Scientist: The target is Skt5p from Rhizophagus irregularis, possibly just one domain of it. What is the site like?

Colleague: It is mostly helical, with aromatic and other hydrophobic side chains among polar and charged ones. The structures and binding changes we discuss all come from computation, not measurement.

Scientist: Here is the target: MCNLGNCYRNGISVKKDYNKAFKLFKQSAEGGYSGGIMMLGYCYNNGIGTKIDKQKAFELYQNAANLGDNVAQNNLALMYEKGDGIAKDIDKAIYWYEKSAKQGYELAKNNLSNLQKKINNL

And the starting design, an 89-residue minibinder: MKVEDIKSIAKVLLELMKDNLEKKSPEALEEFKEAIDNYEGDSSEELAQLLEDFKENKLEAKGLLDDDDRNHFEQMMSFIRKQIEIENN

Structure prediction before any mutation:
């Protein structure tokens, strides 16, 4: 169990680390790096240094995915598959998983395979 | 990419995995925190490798990562490695 003083100190430390990470990703995005744009979207998706905003996460992932970032392409596909902050769209999920997988992103290959198995079992 | 930046990202990663690791192995959670805090070198490549080695040898090999934690780890490490690669070019 966490005593009250330790919880408050740990929460302040976590908030500082979240804010530093958010600033670092934002600076990378402002430098034009698609990985930074993707990670900024990840921050909005998970509430890292900001409030959760799934629509903003979607827009940032879409931007980074169109720039060719394979992690962003996978994350965008996940949002379409789950209907997370946007309308569910399995065809678009497959499209973006395939683009990410063709770039060698192993997680996208696994996600595509799992999604295709789910479709086949329906 | 500076060592302190990698430590900040790694601490965020620790917090994202905290609920799962605290349930499965509070010892692994503490070991991860200590690995980050006790690194005193100045090599970004060395720290990135330390985090990946910890993931493989202390977390994955012990079955402690669920899919969400694995995803968090891979996304953060992908960014770190790409940034180091950019700065080396």
């Amino acid at each position: 169990m966490c005593n009250l003083g330790n919880c408050y100190r740990n929460g302040i430390s976590v908030k500082k680390d979240y804010n530093k990470a958010f600033k670092l990703f934002k600076q990378s995005a402002e430098g034009g790096y698609s990985g930074g744009i993707m990670m900024l979207g990840y921050c909005y998706n998970n509430g890292i240094g900001t409030k959760i905003d799934k629509q903003k996460a979607f827009e940032l992932y879409q931007n980074a995915a169109n720039l060719g970032d394979n992690v962003a392409q996978n994350n965008l596909a996940l949002m379409y598959e789950k209907g997370d902050g946007i309308a569910k769209d399995i065809d678009k999920a497959i499209y973006w998983y395939e683009k990410s997988a063709k770039q060698g992103y192993e997680l996208a290959k696994n996600n595509l395979s799992n999604l295709q198995k789910k479709i086949n079992n329906l | 990419m500076k060592v302190e930046d990698i430590k900040s990202i790694a601490k965020v990663l620790l917090e994202l995995m905290k609920d799962n690791l605290e349930k499965k192995s509070p010892e692994a959670l503490e070991e991860f925190k200590e690995a980050i805090d006790n690194y005193e070198g100045d090599s970004s490549e060395e720290l990135a490798q330390l985090l990946e080695d910890f993931k493989e040898n202390k977390l994955e090999a012990k079955g402690l990562l669920d899919d969400d934690d694995r995803n968090h780890f891979e996304q953060m490490m992908s960014f770190i490695r790409k940034q180091i690669e950019i700065e080396n070019n």

The binder faces the site with helices 1 and 4. What happens with E15D, E74D and F79L together?

Colleague: That mutant is predicted to bind far more weakly. In helix 4, the binder's F79 lies against target L24, F25, S28, G35, G36 and M39, whereas leucine reaches only F25. Binder D74 loses a marginal contact with target Y105, and D15 trades contact with target V14 for a hydrogen bond to Y18. I suspect the lost ring, but the three effects aren't separated.

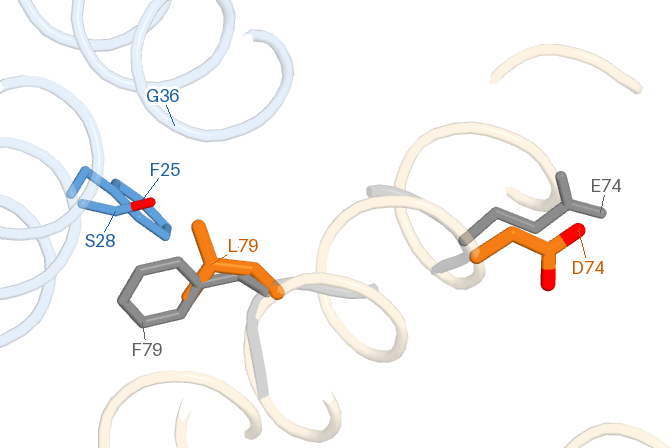
F79L and E74D near target F25, S28 and G36, with the old binder laid onto the new pose, old side chains gray, new ones orange and target residues blue. These views use one predicted model apiece and draw its polar contacts as dashes; the description keeps to bonds found in a majority of the models.

Scientist: What about L14K, in helix 1 of the starting design?

Colleague: It ranks higher and becomes the working design. Neither side chain has a lasting contact with the target, so the contacts don't explain the gain.

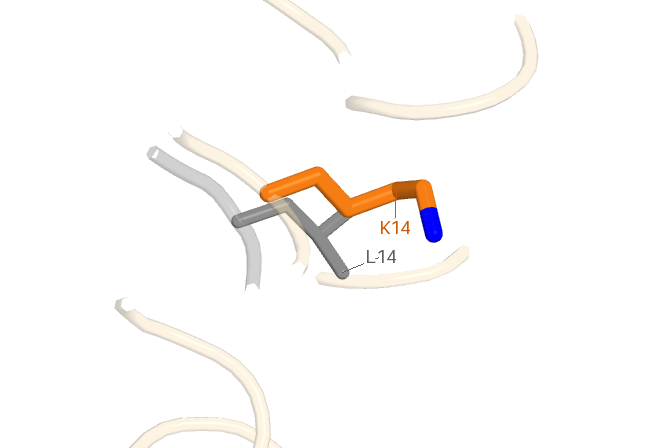
L14K, with no target residue close enough to draw.

Scientist: And D37E, in helix 2?

Colleague: The predicted effect is negative, so D37 stays. The charge is unchanged and neither residue steadily touches the target, which leaves the cause unclear.

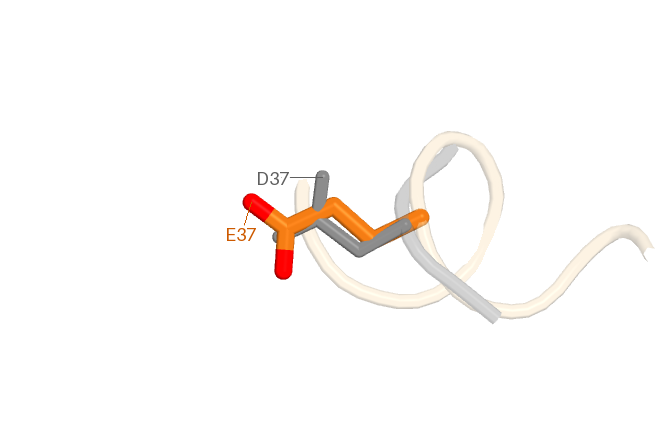
D37E, with no target residue near enough to show.

Scientist: Suppose we combine M1L, K11V and N71R.

Colleague: The modelled interaction gets weaker, and none is kept. Binder L1 only grazes target L24, while R71 rests against target L107. Binder V11 still meets target D17, but lacks the positive charge that suits an aspartate. Elsewhere, binder K82 loses its salt bridge to target D69. No single replacement can be blamed.

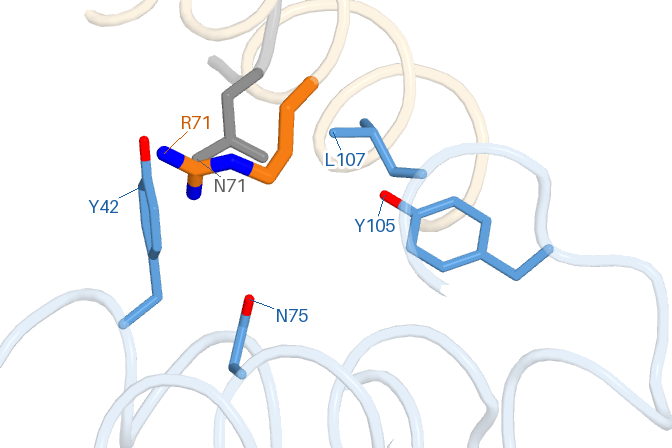
N71R with target Y42, N75, Y105 and L107.

Scientist: How do S8T, K11R and M76H fare?

Colleague: Together they are predicted to be advantageous, and all enter the working design. In helix 1, T8 gives up serine's hydrogen bond to target K20 but touches D17, K20 and A21, while R11 keeps a positive charge beside target D17. In helix 4, H76 retains methionine's contact with target M39 and adds packing and a hydrogen bond with Y42. A polar ring plausibly suits that tyrosine, though the credit belongs to the set.

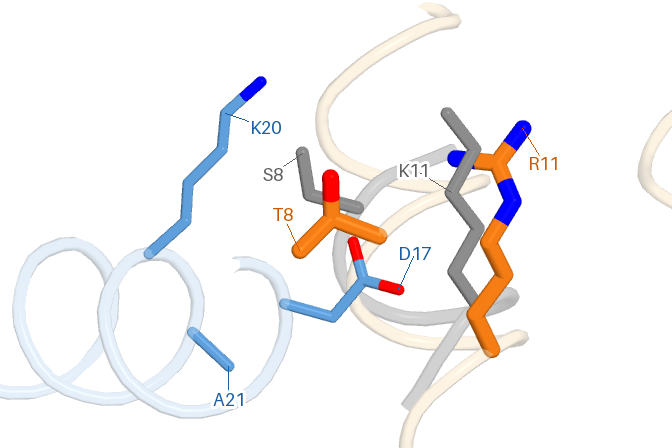
S8T and K11R with target D17, K20 and A21.

Scientist: What does H72R do, in helix 4?

Colleague: It is predicted to be tolerated, with no gain, so H72 stays. Histidine lies against target Y42 and hydrogen-bonds to it, while arginine hardly reaches it. A new hydrogen bond from binder N71 to target Y105 may compensate.

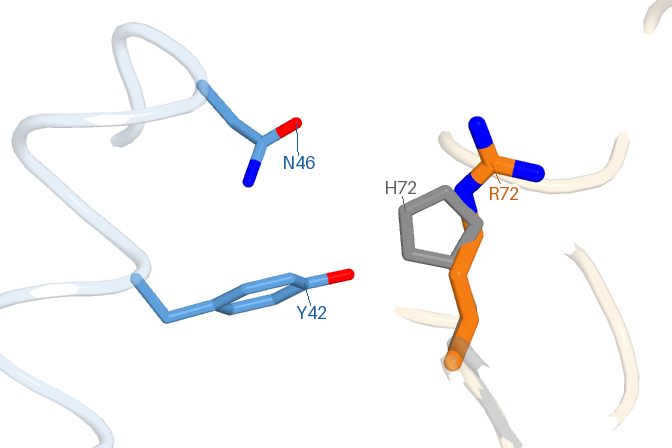
H72R with target Y42 and N46.

Scientist: And T8W?

Colleague: This mutant is predicted to bind more weakly, so we keep threonine. Tryptophan holds on to target K20 but loses D17 and A21. Its ring is probably too bulky to settle where threonine sits.

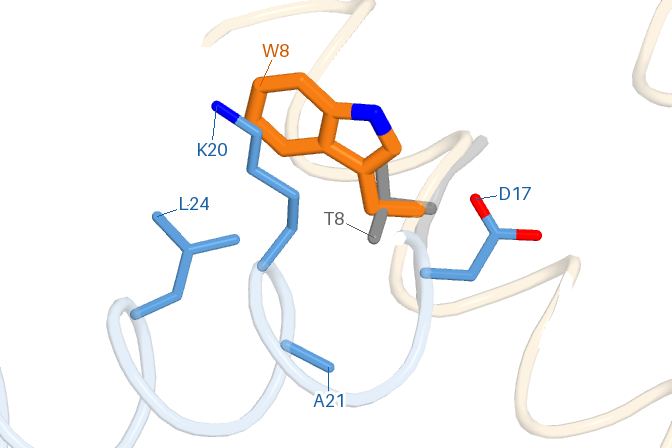
T8W with target D17, K20, A21 and L24.

Scientist: K82E reverses a charge in helix 4. What follows?

Colleague: Predicted binding is about the same, and K82 remains. The salt bridge to target D69 goes, but glutamate hydrogen-bonds to the backbone of target G35, and binder N71 gains hydrogen bonds to target N75 and Y105. The bridge therefore looks replaceable.

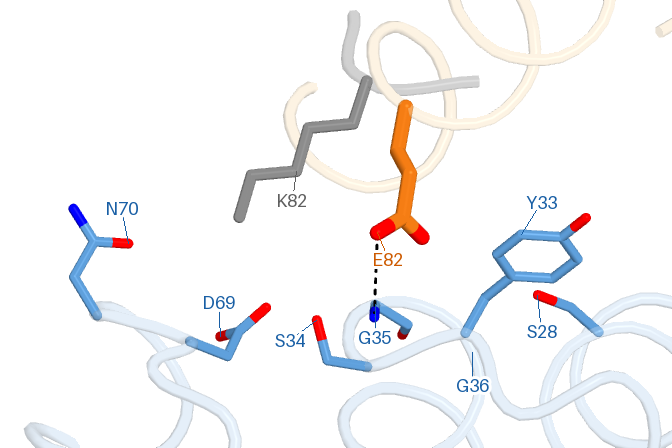
K82E with target residues including Y33, G35, D69 and N70.

Scientist: What about E15D alone?

Colleague: The predicted effect is neutral, so E15 stays. Aspartate keeps the contacts with target V14 and Y18 and adds a hydrogen bond to Y18. This suggests that the first mutant's large loss owes more to its other replacements.

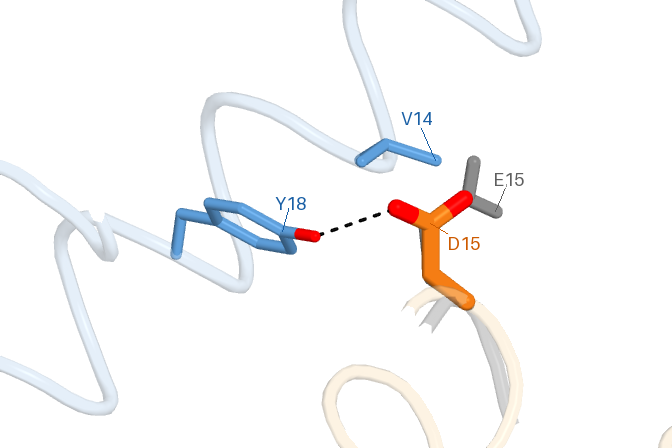
E15D with target V14 and Y18.

Scientist: How about L16M, Q75K and K82Y?

Colleague: That combination ranks lower and is dropped. Binder M16, in helix 1, adds target N46 to leucine's partners, Y42 and I48. Binder K75 reaches target M38 and M39 but loses glutamine's hydrogen bond to target N75, and binder Y82 leaves target D69 for Y33. A charge among methionines may be costly, though that isn't isolated here.

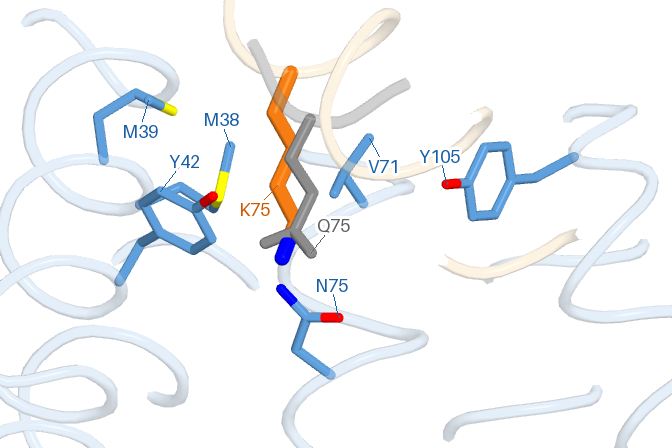
Q75K with target M38, M39, Y42, V71, N75 and Y105.

Scientist: What does F79V do by itself?

Colleague: It is predicted to be damaging, so F79 stays. Valine still touches target F25 and M39, but no longer S28 or G35. Glycine has no side chain, so it leaves room that a large, flat ring can presumably fill and valine cannot.

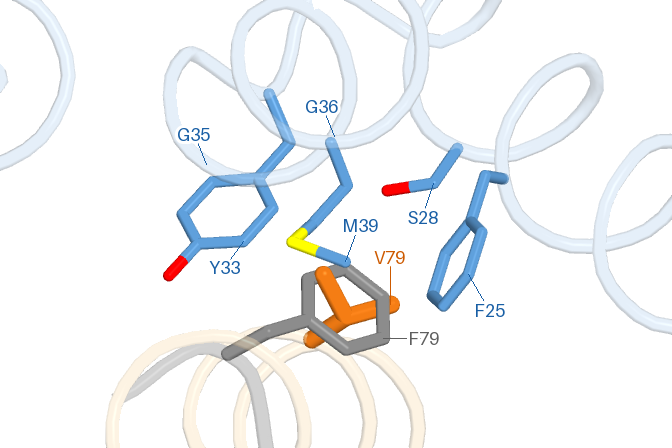
F79V with target residues including F25, S28, G35 and M39.

Scientist: And H76Y, F79T and I86L together?

Colleague: The modelled interaction gets much weaker, and we keep none of them. Of phenylalanine's target partners, binder T79 retains only M39. Binder Y76 touches target M39 and Y42 but loses histidine's hydrogen bond, while L86, like isoleucine, meets target Y33. The result fits a need for the ring at 79, although the other replacements may contribute.

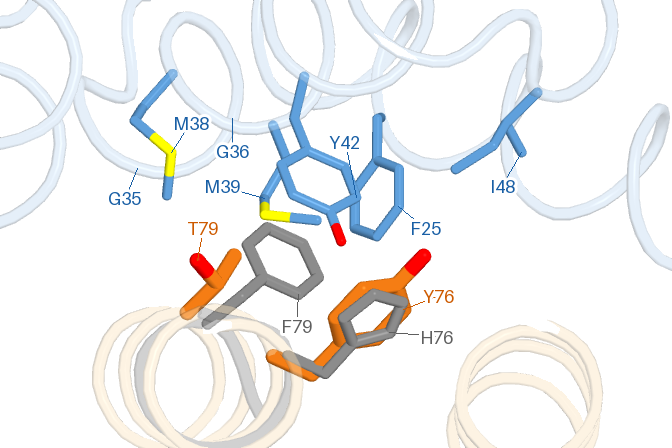
F79T and H76Y with target residues including F25, G35, M39 and Y42.

Scientist: What happens with V12A, N71E and K82R?

Colleague: The mutant is predicted to bind more weakly and is set aside. In helix 1, V12 spans target D17, Y18 and I48, whereas alanine reaches only Y18. Binder E71 merely brushes target Y42, and R82 keeps the bridge to target D69 while adding a hydrogen bond to N70. Thinner packing along helix 1 is one possible cause, as is binder E15 coming close to the like-charged target D17.

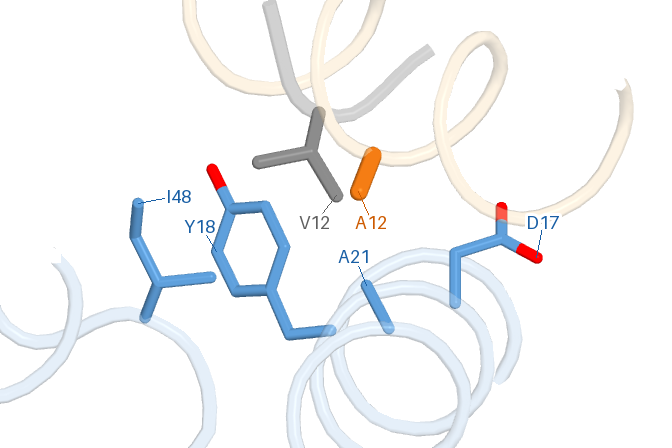
V12A with target D17, Y18, A21 and I48.

Scientist: And L16F, E74R and Q83R?

Colleague: Their joint predicted effect is negative, so the working design stands. Binder F16 adds contact with target N46, while R74 keeps target Y105 but loses L107. Binder R83 lies against target Y33, where glutamine only skims S28, and binder K82 loses its salt bridge. The contacts don't single out a cause.

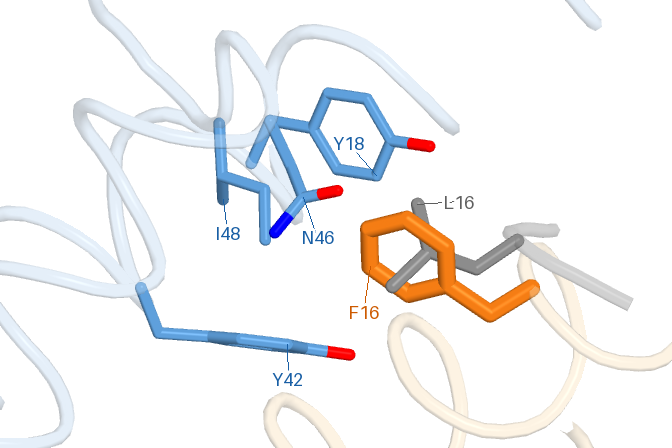
L16F with target Y18, Y42, N46 and I48.

Scientist: What about Q75T?

Colleague: It is predicted to bind more tightly, and T75 joins the working design. Threonine gives up glutamine's hydrogen bond to target N75, keeps target Y42 and V71, and adds M38 and M39. Binder N71 now hydrogen-bonds to target N74 and N75. A shorter side chain may let helix 4 sit more comfortably on this largely hydrophobic patch.

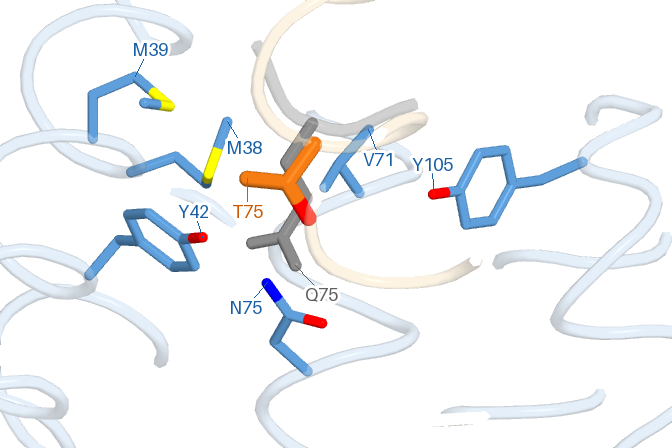
Q75T with target M38, M39, Y42, V71, N75 and Y105.

Scientist: And from there, T75N?

Colleague: It ranks about level, so threonine stays. Asparagine keeps target Y42 and V71, loses both methionines and hydrogen-bonds to target N75. Its contacts resemble glutamine's, yet it matches threonine, so compactness may matter more than the particular partners.

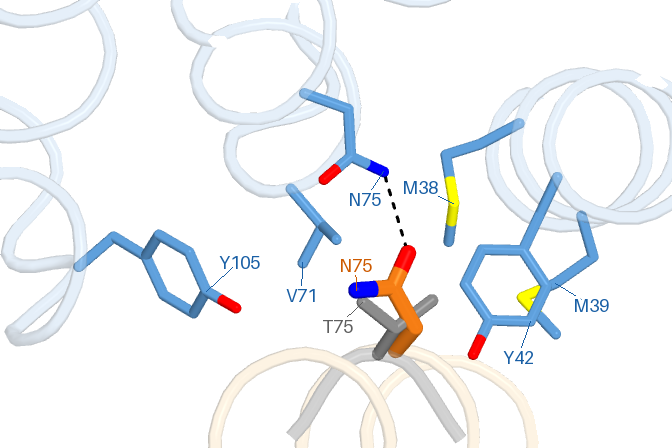
T75N with target M38, M39, Y42, V71, N75 and Y105.

Scientist: What does E15Q do?

Colleague: The modelled interaction is essentially unchanged, and E15 remains. Glutamine touches target V14 and Y18 just as glutamate does, so the charge seems unnecessary.

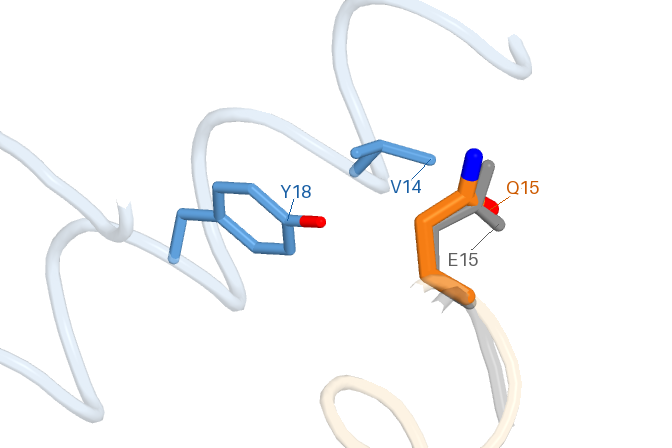
E15Q with target V14 and Y18.

Scientist: And E15I?

Colleague: It is predicted to be tolerated, without improving the working design, so it isn't adopted. Isoleucine meets the same two target residues. Acidic, neutral polar and hydrophobic side chains all appear to serve here.

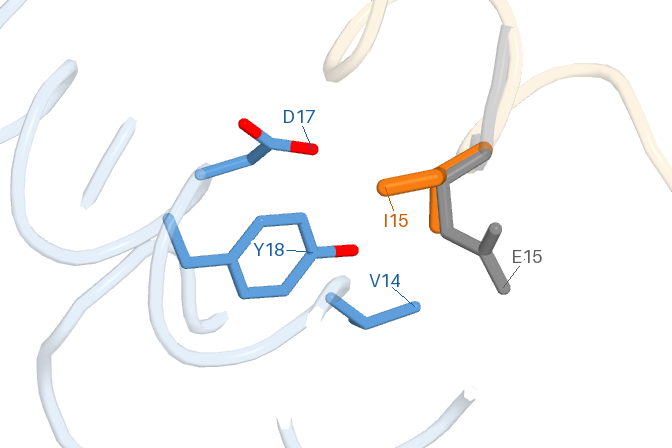
E15I with target V14, D17 and Y18.

Scientist: What about T75W?

Colleague: Tryptophan ranks lower, so T75 is retained. It keeps threonine's partners and adds a hydrogen bond to target Y105. However, binder V12 loses target I48, binder L16 loses target Y42, and binder N71 loses its bond to target N74. The bulk probably shifts the binder, at the expense of contacts elsewhere.

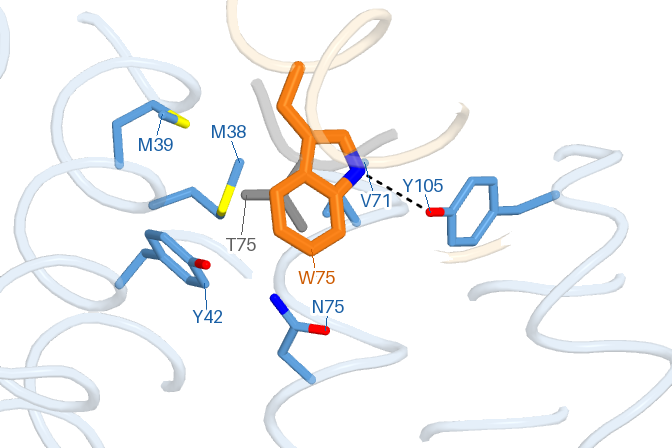
T75W with target M38, M39, Y42, V71, N75 and Y105.

Scientist: Which design comes out best overall?

Colleague: The one carrying S8T, K11R, L14K, Q75T and M76H. It ranks far higher than the start, and its interface is predicted with confidence.

Its sequence is: MKVEDIKTIARVLKELMKDNLEKKSPEALEEFKEAIDNYEGDSSEELAQLLEDFKENKLEAKGLLDDDDRNHFETHMSFIRKQIEIENN

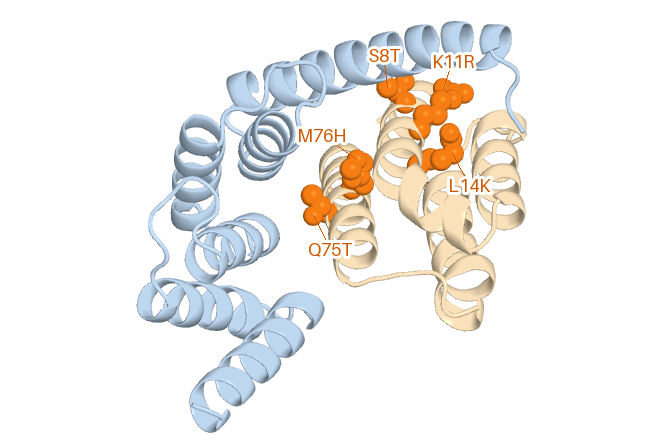
The final complex, with the target pale blue, the binder pale orange and side chains that differ from the start as orange spheres.

Scientist: So what does this target want from a binder?

Colleague: On binder helix 4, the predictions favor phenylalanine at 79, over target F25, S28, G35 and M39, and compact threonine or asparagine at 75, beside target Y42 and V71. Binder H72 and H76 both hydrogen-bond to target Y42, although 72 accepts arginine and H76 gains only as part of a set.

On helix 1, they favor T8 against target D17, K20 and A21, with R11 beside target D17, both from that same set. Binder V12 and L16 provide hydrophobic contact with target I48, though neither is varied alone. Lysine is preferred to leucine at binder 14, for reasons the interface doesn't show, while binder 15 and 82 allow some freedom of charge.

The predictions argue against shrinking binder F79, placing tryptophan at binder 8 or 75, and making D37E. An extra hydrogen bond is not enough to expect tighter binding, especially if packing is lost elsewhere.